Student: The target is a bacterial protein containing the C-terminal domain of the flagellar motor switch protein FliG.

Target sequence: MFQQLPILDFDEIEHIDDRLVMDAIAKSNNINITLALIDASTAIKTKIFKNMPRSRASIIREEMINKLKTYTPRGGELAQRYILELINKRIIEDL

Starting minibinder sequence: MTTRERLEKIAKRLIKKGKKELEGYDEEEAKRFFKKGIKIADKLAGNEDHSEDSLLDILFDALKEVHKAEQ

In silico complex, binder last:
């Protein structure tokens, strides 16, 4: 089994093991996931949402709509970086 | 036609109606159609088929465009 190497970009999440995504999402709060997904590609949204309970995904989609008026790209980038750091922390722990 | 297929067709029709209202600069009516479409597509999200995620994203992107137009 190949060990996963740390990833540098949020877009790389599309291709990593679902287990790593699920771990990071379980450790993330809804506000951070909401902000991380507003500008994310469809592929990334799909990957993230399939790795959480359906009821949680529905709540986050509603929050994404609610946050559009106050959303800034900077806030989105910081939220994405946090999720990326959680994934990489787990990847390093698994080495 | 299955209930799932009927709901997908309704969501796609709501996207078309919302885009038409946006072309006519009725941003509030466009939002109403897109939000209704989201409610329908979200009911589909509980199935094993992930095709509705594409519909939800299309609808979300449409709302983002309405928000940009209001600014």
């Amino acid at each position: 089994m190949f060990q996963q190497l740390p990833i540098l970009d949020f877009d790389e999440i599309e291709h990593i093991d679902d287990r790593l995504v699920m771990d990071a999402i379980a450790k993330s709060n809804n506000i951070n996931i909401t902000l991380a997904l507003i500008d994310a590609s469809t592929a990334i949204k799909t990957k993230i949402f399939k790795n959480m309970p359906r009821s949680r995904a529905s709540i986050i989609r509603e929050e994404m709509i609610n946050k559009l008026k106050t959303y800034t790209p900077r806030g989105g980038e910081l939220a994405q970086r946090y999720i990326l750091e959680l994934i990489n922390k787990r990847i390093i722990e698994d080495l | 036609m299955t209930t799932r297929e009927r709901l997908e067709k309704i969501a796609k029709r709501l996207i078309k109606k919302g885009k038409k209202e946006l072309e006519g600069y009725d941003e509030e009516e466009a939002k109403r159609f897109f939000k209704k479409g989201i409610k329908i597509a979200d009911k589909l999200a509980g199935n094993e088929d992930h095709s509705e995620d594409s519909l939800l994203d299309i609808l979300f992107d449409a709302l983002k465009e309405v928000h940009k137009a209001e600014q």

Tutor: Every structure and binding outcome here comes from prediction rather than measurement.

Student: Does the binder's L56Q mutant outperform the starting design, our first reference?

Tutor: No, they are predicted to perform alike. Position 56, in helix 3, goes from hydrophobic to polar, but neither binder docks reliably, so there are no contacts to compare. The reference stays.

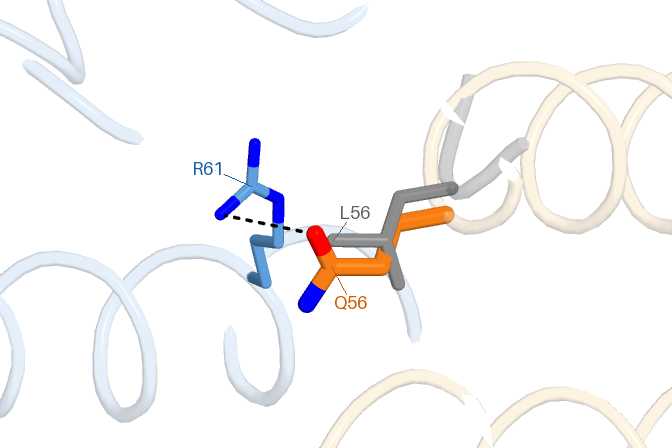
L56Q near target R61, with the old side chain gray, the new one orange and target residues blue. Only one of the repeated predictions is pictured each time, with dashes for its possible hydrogen bonds; the description keeps to bonds found in a majority of the models.

Student: Is it true, as my colleague thinks, that D42E with D57K binds more poorly than the reference?

Tutor: Yes, predicted binding is poorer, so neither is kept. One mutation lengthens an acid in helix 2 and the other reverses a charge in helix 3. With no trustworthy docking before or after, neither can be singled out.

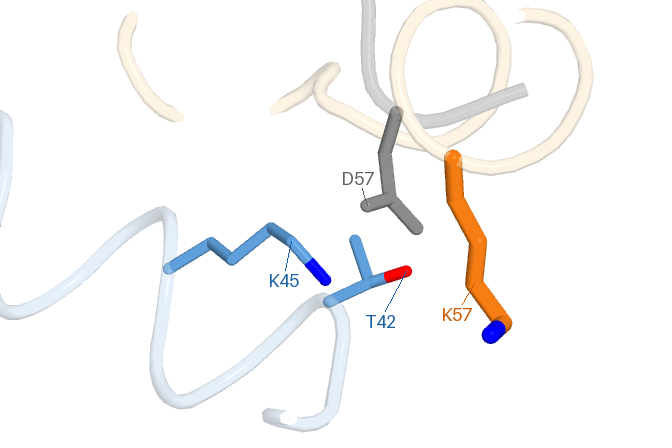
D57K with target T42 and K45.

Student: Say what F60V does to the interaction with the target.

Tutor: It loosens the modelled interaction and is dropped. Valine offers less hydrophobic surface on helix 3 than phenylalanine, which may matter, though both binders' placements are uncertain.

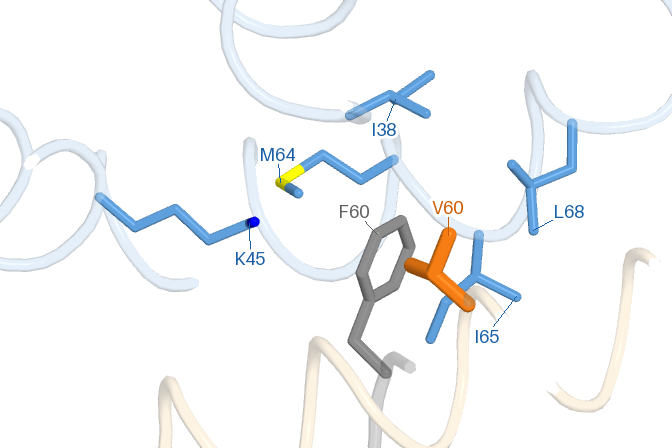
F60V with target I38, K45, M64, I65 and L68.

Student: Does R4K together with E23K strengthen binding?

Tutor: Yes, predicted binding strengthens, and this mutant becomes the reference. The binder now has a defined placement, yet neither K4 in helix 1 nor K23 in the following loop steadily touches the target. Contacts don't explain the gain, and we can't tell which mutation is responsible.

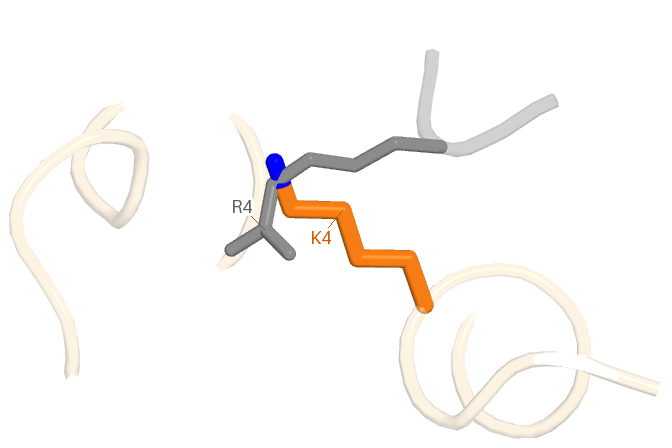
R4K, with the old binder laid onto the new pose and no target residue close enough to draw.

Student: Does L59T outperform this new reference?

Tutor: No, it is predicted to underperform. The binder's L59, in helix 3, rests against target I65, and with threonine the docking becomes uncertain. A shorter, partly polar side chain probably covers that isoleucine poorly.

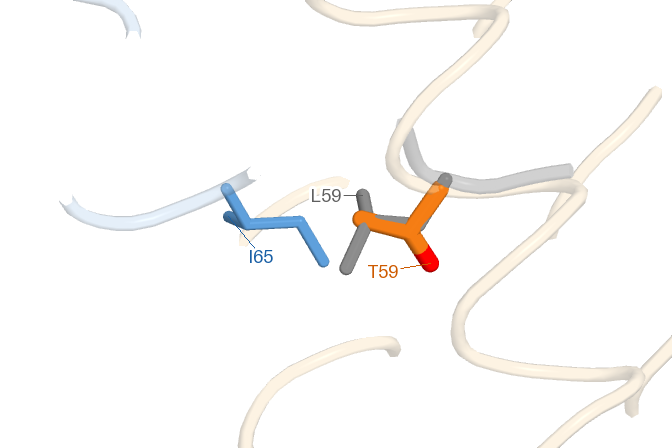
L59T with target I65.

Student: My colleague expects D53E to bind more poorly than the reference. Does it?

Tutor: Yes, the prediction agrees. In helix 3, D53 forms salt bridges with target R54 and R61, lies against R61 and hydrogen-bonds to S58. Glutamate keeps the charge, but the mutant has no dependable placement, suggesting that reach and geometry matter too.

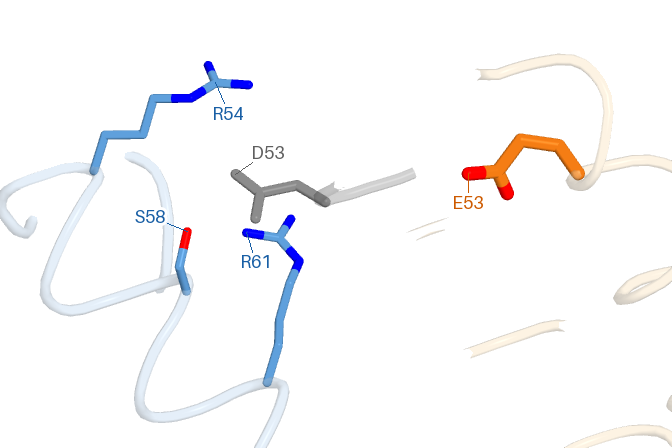
D53E laid onto the earlier design's pose, with target R54, S58 and R61.

Student: What does L56K do to the interaction?

Tutor: It loosens it in the model. The reference's L56 nestles against target R61, E62 and I65, whereas the mutant finds no clear fit. Lysine might have paired with E62, but it plausibly gives up hydrophobic packing and brings positive charge close to R61.

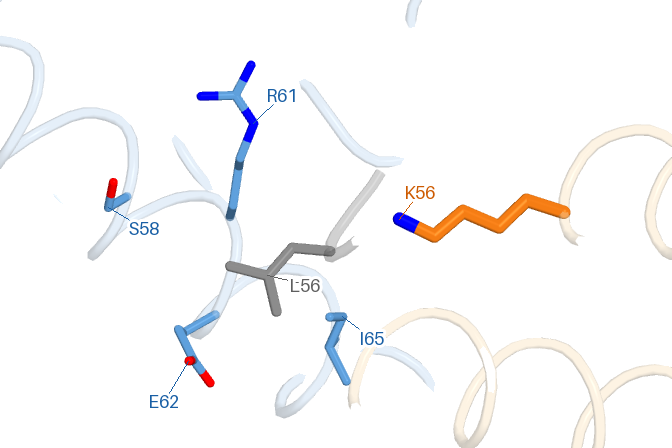
L56K laid onto the earlier design's pose, with target S58, R61, E62 and I65.

Student: Does combining D53E and D61E strengthen binding?

Tutor: No, computed binding gets weaker. The binder's D61, also in helix 3, only grazes target K45, while D53 holds the polar contacts with target R54, S58 and R61. Lengthening both leaves the docking unresolved. D53E is unfavorable alone, so it could account for the loss.

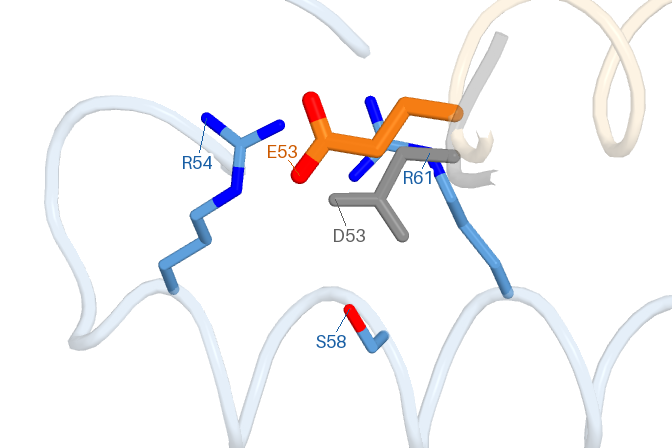
D53E from the double mutant, laid onto the earlier design's pose, with target R54, S58 and R61.

Student: Does F60M outperform the reference?

Tutor: No, it underperforms in the prediction. The F60 ring sits against a hydrophobic patch made of target I38, M64, I65 and L68. Methionine is also hydrophobic, yet gives no reliable placement. As valine also fares worse, the patch seems to favor a broad, rigid ring.

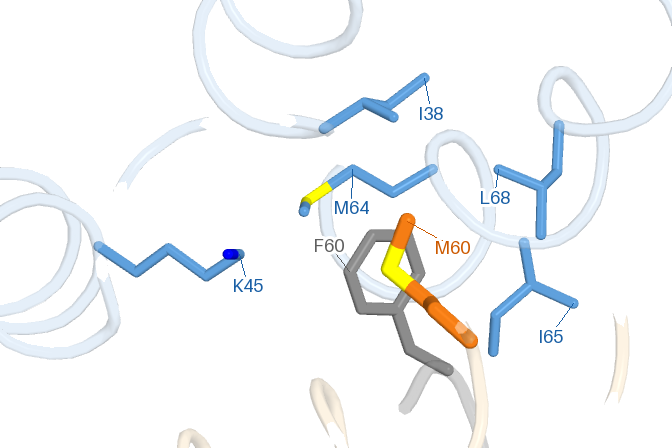
F60M with target I38, K45, M64, I65 and L68.

Student: Is D53N with L63F a poorer binder than the reference, as my colleague suspects?

Tutor: Yes, it is predicted to be poorer. Asparagine removes the charge that pairs with target R54 and R61. Phenylalanine adds bulk in helix 3, where L63 just brushes target I65 and L68. The mutant has no settled pose, and either mutation could be the cause.

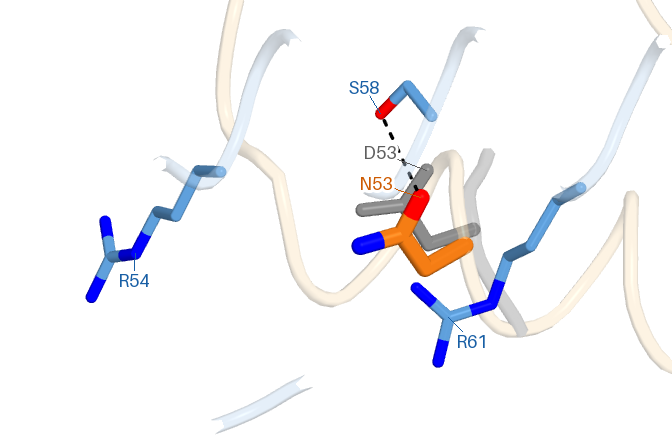
D53N with target R54, S58 and R61.

Student: Say what D57P does to the interaction.

Tutor: It greatly loosens the predicted interaction. The binder's D57 lies against target R61 and forms a salt bridge with it; with proline, no convincing complex emerges. Proline removes the charge and lacks the backbone NH that a helix uses for hydrogen bonding, so it probably distorts helix 3 as well. The reference still carries only R4K and E23K.

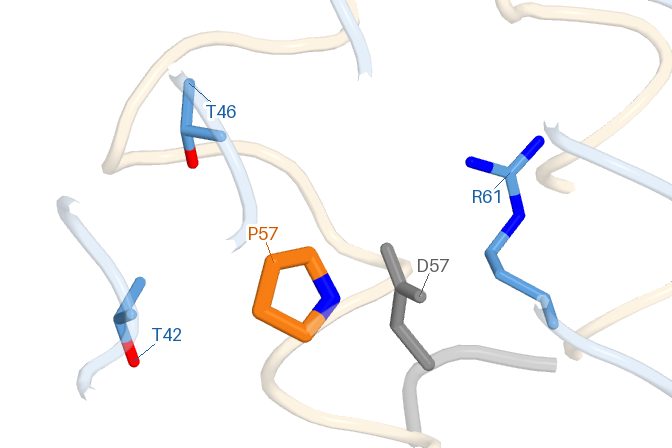
D57P with target T42, T46 and R61.

Student: Does K39A strengthen binding?

Tutor: Yes, modelled binding strengthens, and K39A joins the reference. Neither lysine nor alanine at this helix 2 position makes a lasting target contact, and the binder's D53 even loses its salt bridge to target R54. Alanine may stabilize the helix, but the contacts don't account for the improvement.

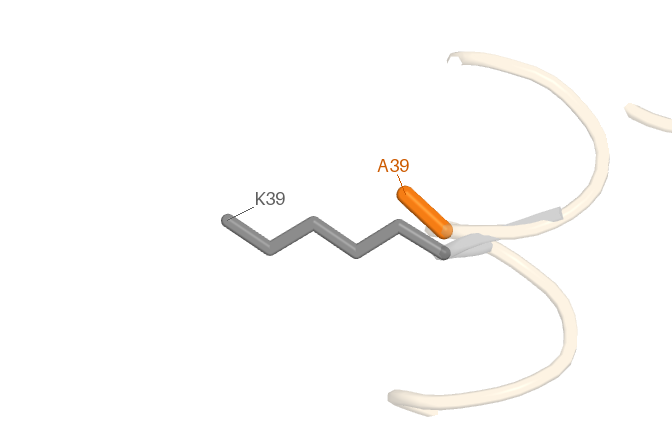
K39A, with no target residue close enough to draw.

Student: Does E28D outperform the updated reference?

Tutor: No, they are expected to perform alike, so E28 stays. Neither acid at this helix 2 position steadily engages the target. The bridge from binder D53 to target R54 returns without a clear benefit, which again suggests it is dispensable.

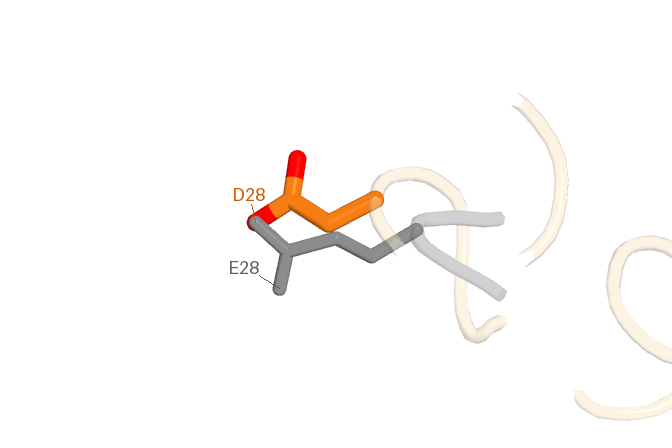
E28D, with no target residue near enough to show.

Student: My colleague thinks L59I with F60L binds more poorly. What is your reading?

Tutor: The prediction supports your colleague, and the pair is dropped. I59 still meets target I65, but L60 reaches only M64 and I65, losing the ring's contacts with I38 and L68. Nearby, binder D53 gives up its hydrogen bond to target S58 and its packing against R61, and binder L56 leaves target E62.

New contacts appear too: binder E52 packs and pairs with target R61, and D53 hydrogen-bonds to target T46. They apparently don't compensate. Losing the ring fits the other results at position 60, though this mutant doesn't isolate it.

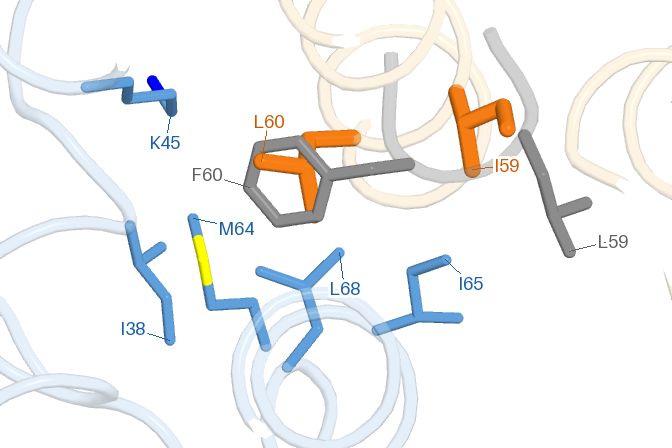
F60L and L59I with target I38, K45, M64, I65 and L68.

Student: What does L22Q do to the interaction?

Tutor: It tightens the predicted interaction by a large margin, and this mutant becomes the reference. L22, in the loop after helix 1, has no steady target partner, whereas glutamine hydrogen-bonds to the backbone of target N66. Helix 1 gains contacts as well: binder R13 forms a salt bridge with target E62, and binder L14 settles against target E62 and I65. The amide may anchor the loop and help bring that helix against the target.

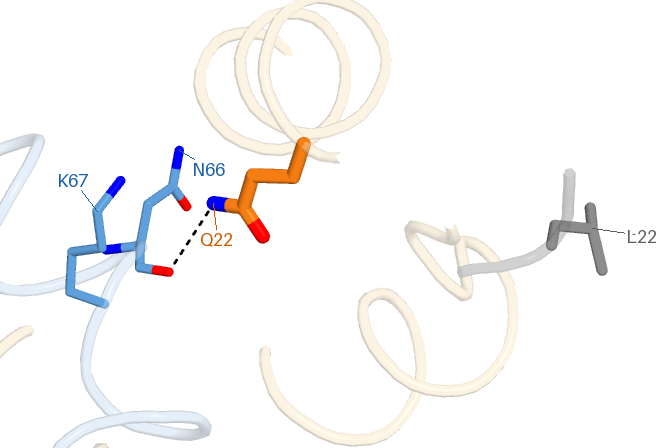
L22Q, with the old binder laid onto the new pose, beside target N66 and K67.

Student: Does F34Y strengthen binding?

Tutor: No, predicted binding gets far weaker, so F34 stays. This helix 2 phenylalanine leans on target I65, while tyrosine keeps no steady target contact. The binder's R13 and L14 lose their contacts with target E62 and I65, and binder E52 ends up near the like-charged E62. The added hydroxyl probably fits badly in a snug hydrophobic spot and shifts the interface.

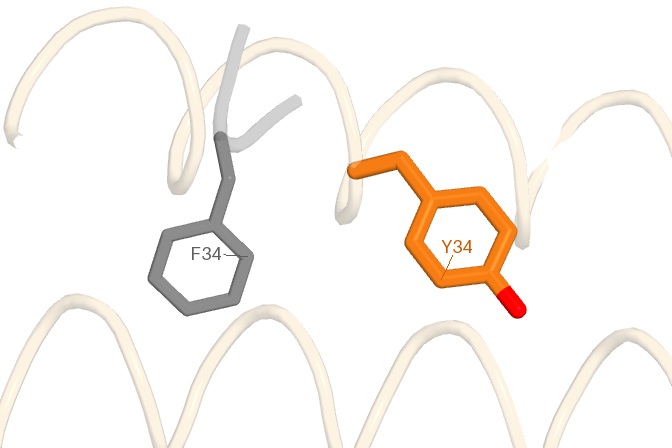
F34Y, with the old binder laid onto the new pose and no target residue close enough to draw.

Student: Which design is best overall?

Tutor: The one carrying R4K, L22Q, E23K and K39A, which is predicted to bind far better than the start, with a confidently modelled interface.

Final sequence: MTTKERLEKIAKRLIKKGKKEQKGYDEEEAKRFFKKGIAIADKLAGNEDHSEDSLLDILFDALKEVHKAEQ

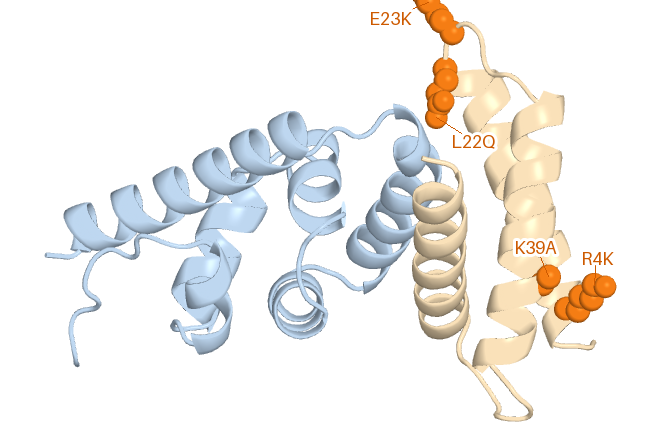
The whole final complex, with the target pale blue, the binder pale orange and side chains that differ from the start as orange spheres.

Student: What does this target want from a binder?

Tutor: The predictions favor hydrophobic cover around target I65, supplied by binder L14, F34, L59, F60 and L63, with the F60 ring also spanning target I38, M64 and L68. Beside that patch, they favor aspartates at binder positions 53 and 57 to pair with target R61, and leucine at 56 against target R61 and E62.

Polar contacts complete the modelled interface. Binder Q22 bonds to the backbone of target N66, and binder R13 and K17 pair with target E62. Binder K64 pairs with target D39 and binder E29 with target K69, though no mutant tests these four charged binder positions.

The predictions disfavor proline at binder position 57, tyrosine at 34, a longer acid at 53, lysine at 56, threonine at 59 and nonaromatic replacements for F60. Even a substitution that keeps the charge or the hydrophobic character can lower predicted binding, so side-chain shape appears to matter alongside chemistry.